# A minibinder for the type III secretion chaperone SycN

A proline in a surface loop was the landmark of this site on SycN, a type III secretion chaperone from Actinomycetota. Every structure and binding effect described here was computed, and none was measured.

Target sequence: MTRDASAIVDSYIAALQGEARRVAPGEWGLTVDAAGWPLHVGVAIRDGLLRAQGEVVGAGRLPPETLLRWNRGLPLVRFTHTSAGAVWVEGDLPLAAVSPDRLDRFLGLLVRVATQAREAAAG

Starting minibinder, 69 residues: MEKYEEYYVIIRFPDEGKIYFLGQVFDVPEKRFKEILEFYKEFLEEDLGIKIVVVKTYEEMLRVIEELR

The predicted pose of the binder on its target:
């Protein structure tokens, strides 16, 4: 199961046009444009999950209460922040749910949500 | 003023020898929840053995997880 999901991610990354690569066993990075500047997305397989995350905006750009309010209605992905205040989006799929189509839709959702949050921060 | 309601979504993923659950609570107007549910139905293609259950309380969610285990 884990090996099957890793192969799916490897194939997905290899088919991407742009900056994407495996950075370690079970860990990948990809970079996409989101709202006019790079979004760096980390993908990992760990503990039976495919996990993805990326930094959306720096500290002070979005109030934590706004992030919590948005989280009330976001399937699969959610906002969080670091102790320094940087805003991240993250999400998970169980490995049993990973397929090429679902991986593409999942990462697309994460990028779209990050893009929308960046646009809201720019105001 | 739209009325917000809580919806508890449980998704059961059959895997050979294992069963996985994803659970989430949403606090949204009914119209928004219908959009979320449609997203899950399209994303997960329920007829592949994945089950999506919606309940209105935390106690019901716990009971459903035990029933589907």
């Amino acid at each position: 199961m884990t090996r099957d999901a890793s192969a799916i991610v490897d194939s997905y990354i290899a088919a991407l046009q742009g900056e994407a690569r495996r950075v370690a066993p079970g860990e990948w990075g990809l970079t996409v444009d989101a709202a006019g500047w790079p979004l760096h997305v980390g993908v990992a397989i760990r503990d039976g999950l495919l996990r993805a995350q990326g930094e959306v905006v720096g500290a002070g750009r979005l109030p934590p209460e706004t992030l919590l309010r948005w989280n009330r209605g976001l399937p699969l992905v959610r906002f969080t922040h670091t102790s320094a205040g940087a805003v991240w989006v993250e999400g998970d799929l169980p490995l049993a749910a990973v397929s090429p189509d679902r991986l593409d839709r999942f990462l697309g959702l994460l990028v779209r949500v990050a893009t929308q949050a960046r646009e809201a921060a720019a105001g | 003023m739209e009325k917000y309601e809580e919806y508890y979504v449980i998704i059961r993923f059959p895997d050979e020898g294992k069963i996985y659950f994803l659970g989430q609570v949403f606090d949204v107007p009914e119209k928004r929840f219908k959009e979320i549910l449609e997203f899950y139905k399209e994303f997960l293609e329920e007829d592949l053995g994945i089950k999506i259950v919606v309940v209105k309380t935390y106690e019901e969610m716990l009971r459903v997880i035990e029933e589907l285990r």

At the start, the binder's F26, I36, F39 and Y40 surrounded that proline, the target's P75. Binder residues Q24, D27 and R32 hydrogen-bonded to the backbone of the target's L74, R72 and G73, respectively. From the binder's helix, F43 reached the target's L76, L93, R102 and R105, while F13, on its first strand, lay against the target's P94 and A97. Each variant was made from the best design so far and compared with it, and all changes were in the binder.

Variant 1. Changing F to W at position 13 was predicted to help binding greatly. The phenylalanine had rested on the target's P94 and A97. Tryptophan covered the target's G48, L49, P94 and A96 and hydrogen-bonded to the G48 backbone, probably benefiting from a broader ring with an NH donor. Nearby, the binder's D15 shifted and its E16 gained a hydrogen bond to the target's T2, although its L22 and L44 lost contacts. W13 was carried forward.

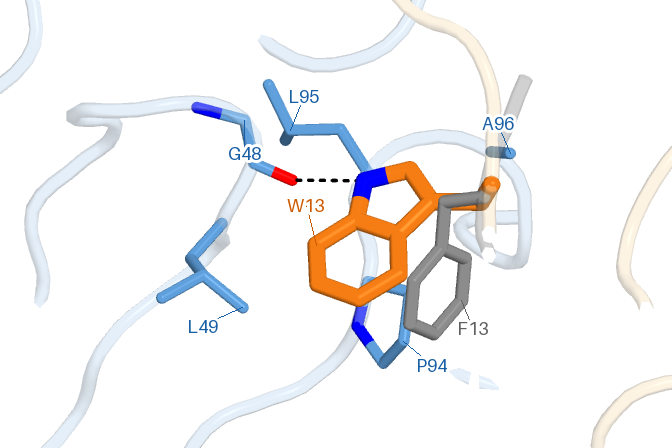
F (gray) to W (orange) at position 13, with the old binder laid onto the new pose and target G48, L49, P94, L95 and A96 in blue. Only one of the repeated predictions is pictured each time, with dashes for its possible hydrogen bonds; only those that persist from model to model count as bonds in the text.

Variant 2. With Y to F at position 20, V to A at position 28 and E to R at position 45, predicted affinity fell sharply. The binder could no longer be placed reliably. Its Y20 had lain against the target's D47 and G48, its V28 had been peripheral, and its E45 had formed a salt bridge with the target's R102. Arginine facing arginine may have caused repulsion, but that change was not isolated.

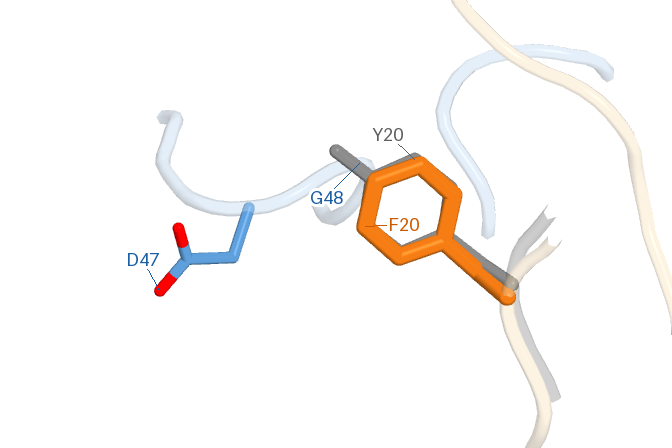
Y to F at position 20, beside target D47 and G48.

Variant 3. F to Y at position 43, within the binder's helix, strongly disfavored modelled binding. F43 had nestled among the target's L76, L93, R102, R105 and F106, whereas tyrosine gave no convincing complex. The only addition was a hydroxyl, suggesting that this pocket lacked either room or a hydrogen-bond partner for it.

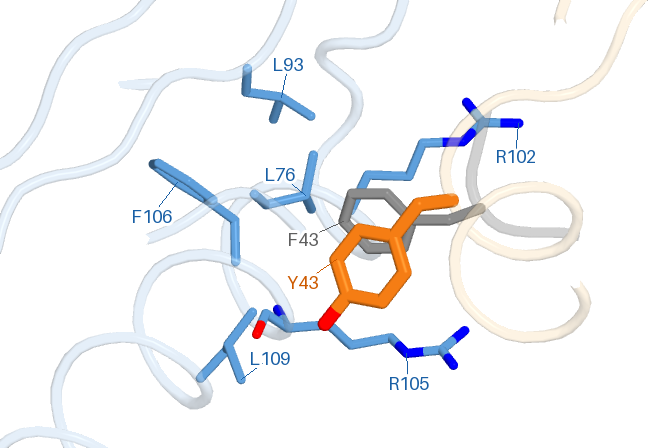
F to Y at position 43, among target L76, L93, R102, R105, F106 and L109.

Variant 4. By the model's reckoning, Y to F at position 20, V to I at position 25 and F to M at position 26 made a much weaker binder. F20 lost the tyrosine's hold on the target's D47 and G48, and I25, like valine, only grazed the target's R72. M26 kept contact with the target's G73 but not P75, perhaps because a flexible chain covers proline less well than a flat ring. The binder's W13 also let go of the target's G48 and L49, so the damage may have had several sources.

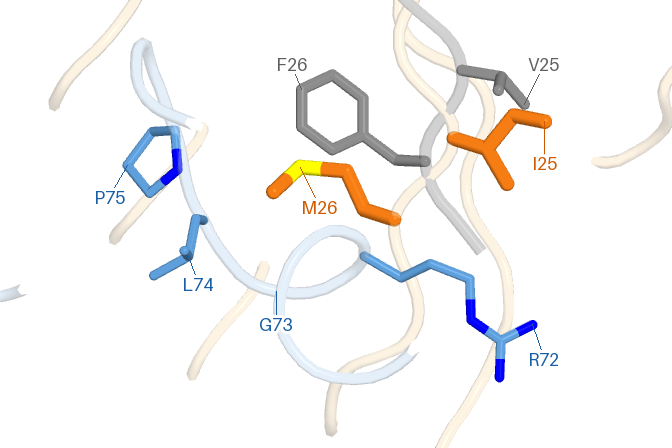
F to M at position 26 and V to I at position 25, with target R72, G73, L74 and P75.

Variant 5. The changes were V to H at position 28, F to V at position 43 and I to L at position 50, and computed binding worsened greatly. No dependable bound arrangement emerged. Valine could plausibly fill little of the pocket that had held F43. However, V28 had skimmed the target's R72 and G73, and I50 had leaned on the target's A96 and A97, so those changes may have contributed.

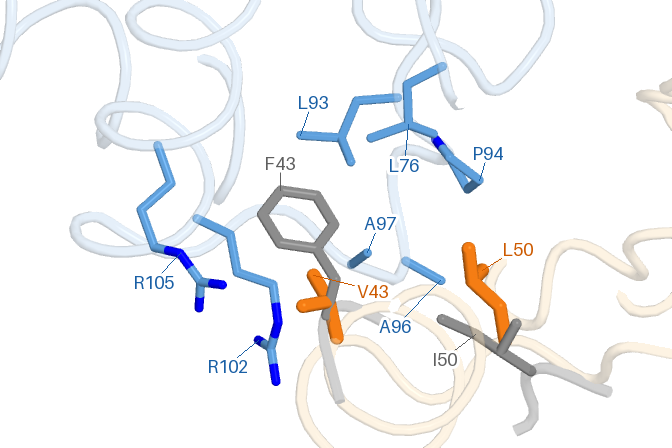
F to V at position 43 and I to L at position 50, laid onto the earlier design's pose near target L76, L93, A96, A97 and R102.

Variant 6. Changing F to S at position 43 was predicted to hurt binding. Small, polar serine only brushed the pocket that the ring had filled, and the backbone hydrogen bond to the target's R102 disappeared. The binder's F39 gained contact with the target's R105 and L109, but other contacts were lost. Serine cost less than tyrosine, hinting that an underfilled pocket was easier to tolerate than a crowded one.

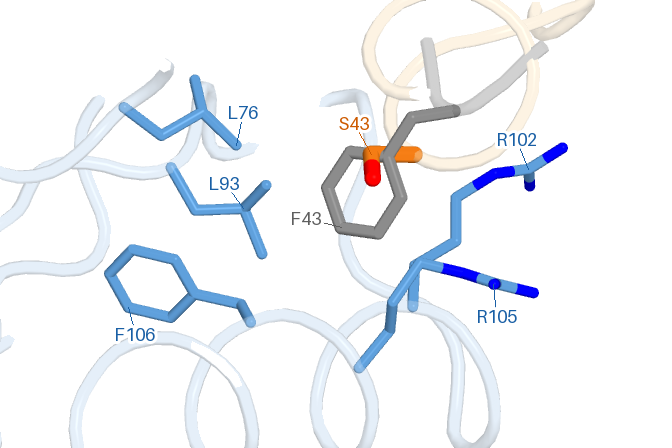
F to S at position 43, among target L76, L93, R102, R105 and F106.

Variant 7. With I to L at position 11, predicted affinity improved over the best design so far. Both isomers made only glancing contact with the target's P94, so direct packing did not explain the gain. The backbone of the target's L76 acquired a hydrogen bond with the binder's Q24 and lost one with the binder's Y40, suggesting a subtle reseating. L11 was kept alongside W13.

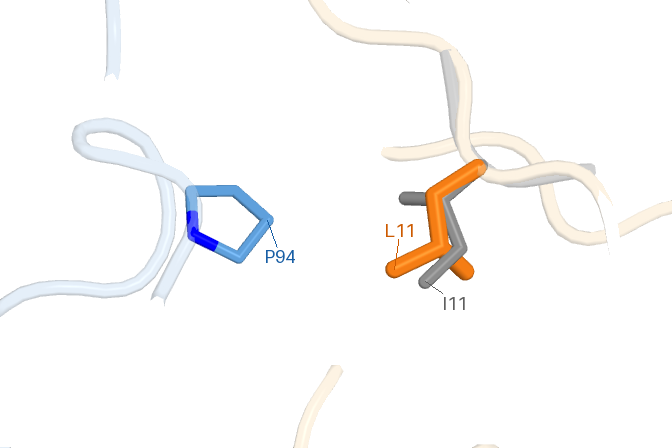
I to L at position 11, near target P94.

Variant 8. Together, D to E at position 27, R to M at position 32 and L to V at position 48 disfavored modelled binding. E27 preserved the backbone pairing with the target's R72 and added a salt bridge. M32, lacking a side-chain donor, lost arginine's hydrogen bond to the target's G73. V48 touched the target's A96, where leucine had reached A97 and R102. These losses may have outweighed the new charge pair.

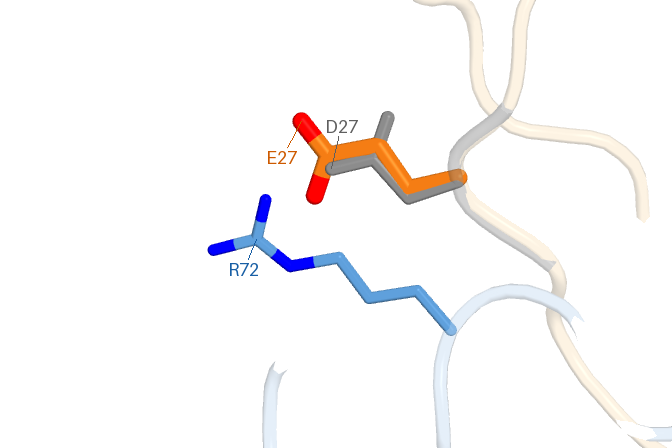
D to E at position 27, beside target R72.

Variant 9. By the model's reckoning, V to W at position 25 gave a weaker binder. Valine had scarcely reached the target's R72, while tryptophan lay against it. Aromatic rings often pair well with arginine, so the contacts did not explain the decline.

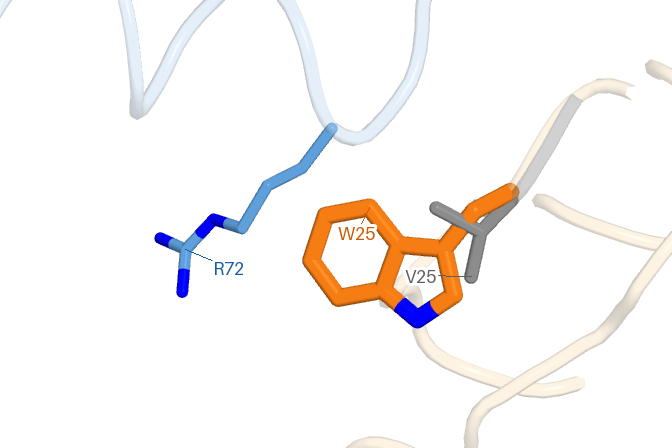
V to W at position 25, beside target R72.

Variant 10. The change was D to Y at position 27, and computed binding held about level. Like aspartate, tyrosine rested on the target's R72 and paired with its backbone. A bond between backbones needs no particular side chain, which may explain why the negative charge was dispensable. The best design so far kept D27.

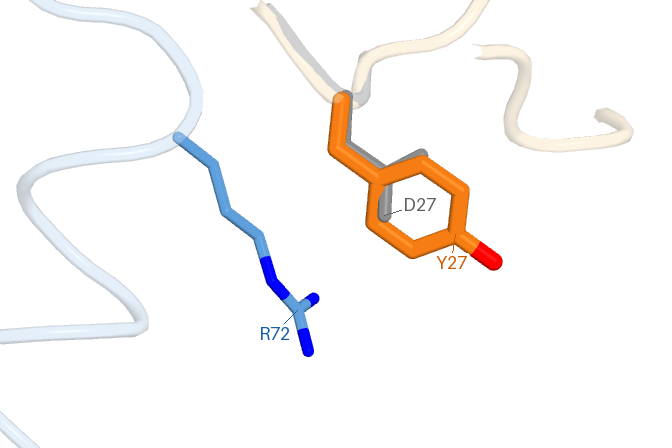
D to Y at position 27, beside target R72.

Variant 11. Combining V to W at position 25, D to Y at position 27 and F to A at position 33 was predicted to help binding. Both new rings lay against the target's R72, and the backbone pairing survived. Position 33 had no lasting contact with the target before or after. Separately, W25 had been unfavorable and Y27 neutral, so the rings may have cooperated, or A33 may have altered packing within the binder. No variant separated these possibilities. All three changes were carried forward.

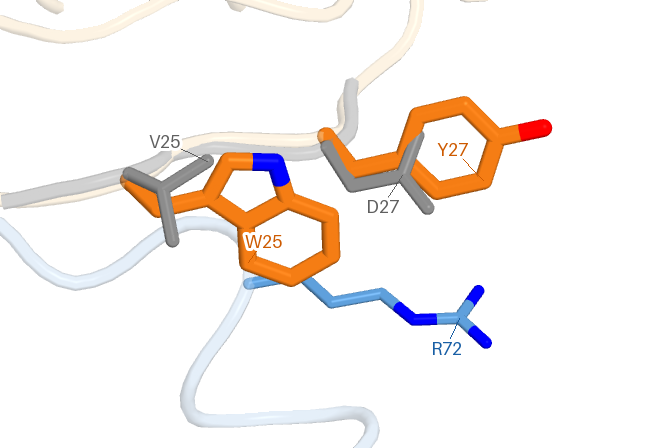
D to Y at position 27 and V to W at position 25, with target R72.

Variant 12. With F to V at position 26, predicted affinity dropped far below that of the best design so far. The ring had covered the target's G73 and P75, whereas valine merely grazed R72. The binder's Q24 also lost its hydrogen bond to the target's L76. Glycine leaves the backbone exposed, and together with proline it probably offered a surface suited to a flat ring.

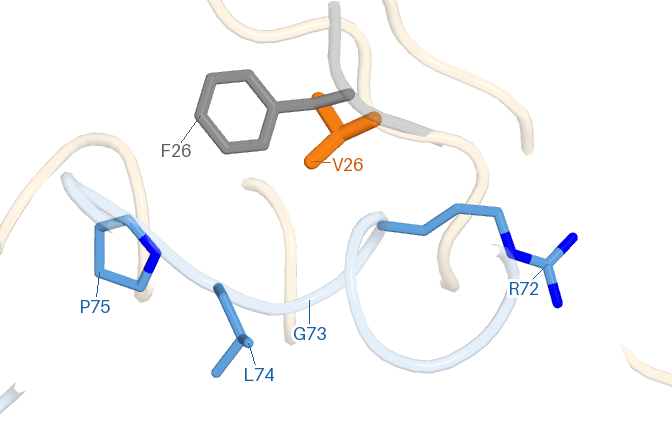
F to V at position 26, with target R72, G73, L74 and P75.

Variant 13. F to L at position 26, within the binder's second strand, strongly disfavored modelled binding. Although longer than valine, leucine also lost contact with the target's G73 and P75, and the binder's Y40 again replaced Q24 in bonding to the target's L76. Hydrophobicity alone seemed insufficient without the ring's shape and reach.

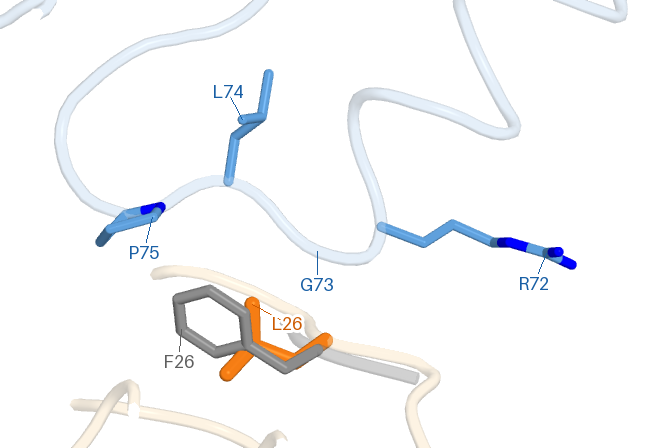
F to L at position 26, with target R72, G73, L74 and P75.

Variant 14. The model rated Q to K at position 24 a much weaker binder, with no trustworthy placement on the target. Glutamine had hydrogen-bonded to the backbone of the target's L74 and L76. Its amide can both donate and accept, whereas lysine only donates and carries a charge that is costly to bury, a likely mismatch for this loop.

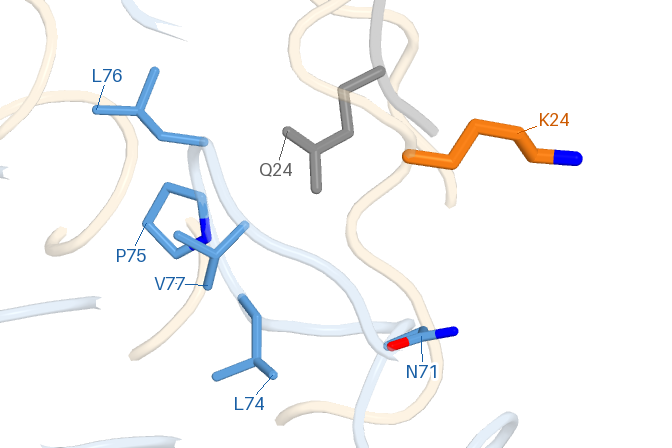
Q to K at position 24, laid onto the earlier design's pose beside target N71, L74, P75, L76 and V77.

Variant 15. The changes were L to M at position 11, D to E at position 15 and Y to Q at position 20, and computed binding worsened greatly. M11 still met the target's P94. E15 kept the target's G48 but lost its M1, and Q20 only brushed the target's D47. The binder's W13 also lost its hydrogen bond and part of its packing, so disturbing its surroundings may have been costly, though no single change could be blamed.

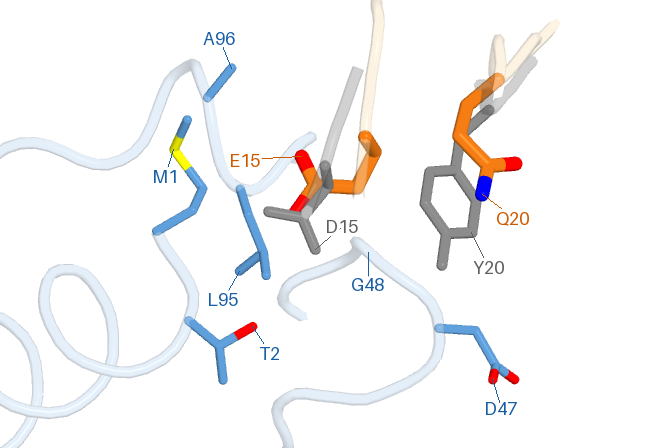
D to E at position 15 and Y to Q at position 20, near target M1, T2, D47, G48, L95 and A96.

Variant 16. Changing E to D at position 46 was predicted to be roughly neutral for binding. Neither side chain engaged the target consistently from this binder loop, so shortening it while keeping the charge presumably disturbed little. The change was not adopted.

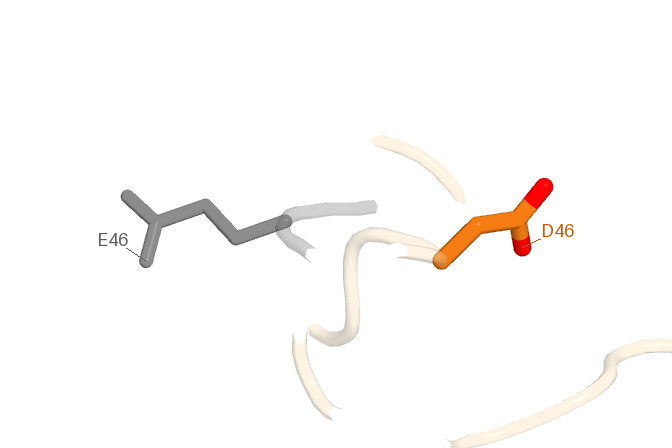
E to D at position 46, with the old binder laid onto the new pose and no target residue close enough to draw.

Variant 17. With L to V at position 44, predicted affinity fell steeply, and no reliable complex was found. Leucine had made only faint contact with the target's A97, too little to explain the result. Valine is shorter and less favorable in helices, so it may have unsettled the binder next to F43.

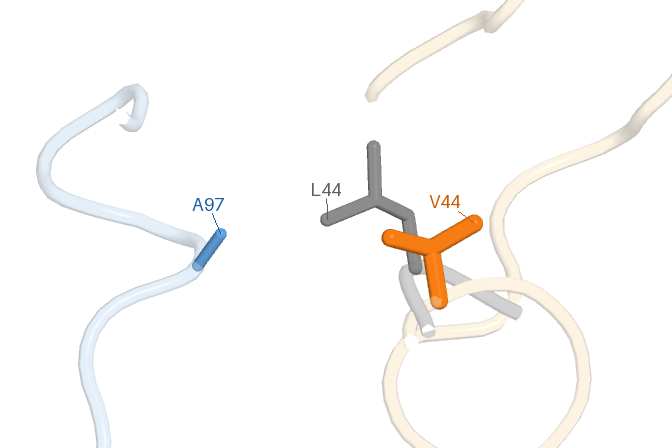
L to V at position 44, near target A97.

Variant 18. Q to K at position 24, F to I at position 26 and Y to D at position 27 together strongly disfavored modelled binding. The binder's placement became uncertain. These positions had gripped the target from R72 to L76. K24 alone had been enough for a similar result, so the effects of removing the two rings could not be judged.

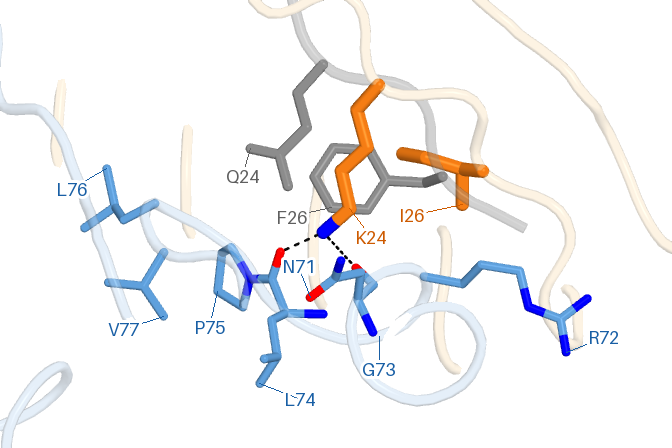
Q to K at position 24 and F to I at position 26, along target N71 through V77.

Variant 19. By the model's reckoning, L to H at position 11, F to I at position 26 and F to V at position 39 made a far weaker binder, without a well-defined complex. L11 had rested on the target's P94, F26 on the target's G73 and P75, and F39 on the target's P75 and L76. Stripping two rings from around P75 was a plausible cause, although the more polar histidine may also have mattered.

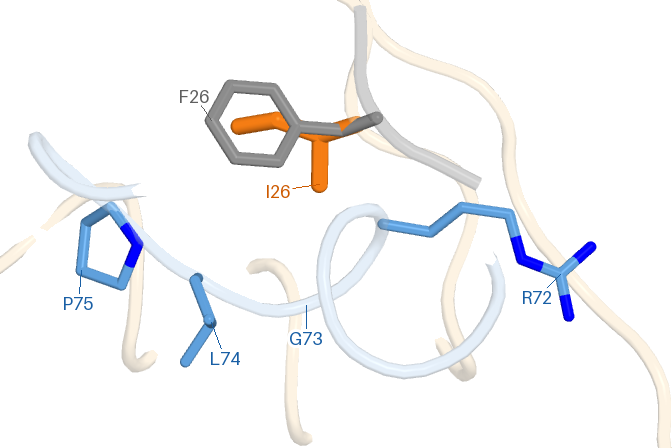
F to I at position 26, with target R72, G73, L74 and P75.

The best design overall was variant 11, predicted to bind far better than the start and modelled with a confident interface. It carried I to L at position 11, F to W at position 13, V to W at position 25, D to Y at position 27 and F to A at position 33.

Final sequence: MEKYEEYYVILRWPDEGKIYFLGQWFYVPEKRAKEILEFYKEFLEEDLGIKIVVVKTYEEMLRVIEELR

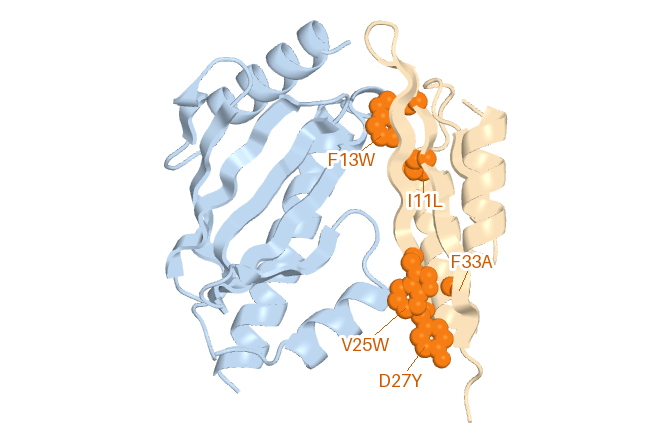
The whole final complex, with the target pale blue, the binder pale orange and side chains that differ from the start as orange spheres.

The predictions favored a binder with well-fitted aromatic rings and hydrogen bonds to the target's exposed backbone. Binder position 13 did better with tryptophan, spanning the target's G48 and P94. Position 26 favored phenylalanine over the target's G73 and P75, with the binder's I36, F39 and Y40 alongside, and position 43 favored phenylalanine in the pocket by the target's L76 and L93. Position 24 favored glutamine's neutral amide, while the binder's R32 and the backbone at its position 27 supplied further hydrogen bonds. Leucine was preferred at binder positions 11 and 44 despite modest contact, and W25, Y27 and A33 were favored as a set.

The predictions argued against aliphatic replacements for the binder's F26, a hydroxyl or small side chain at position 43, lysine at position 24, valine at position 44, and combinations that loosened W13. An added contact or salt bridge did not by itself ensure better predicted binding.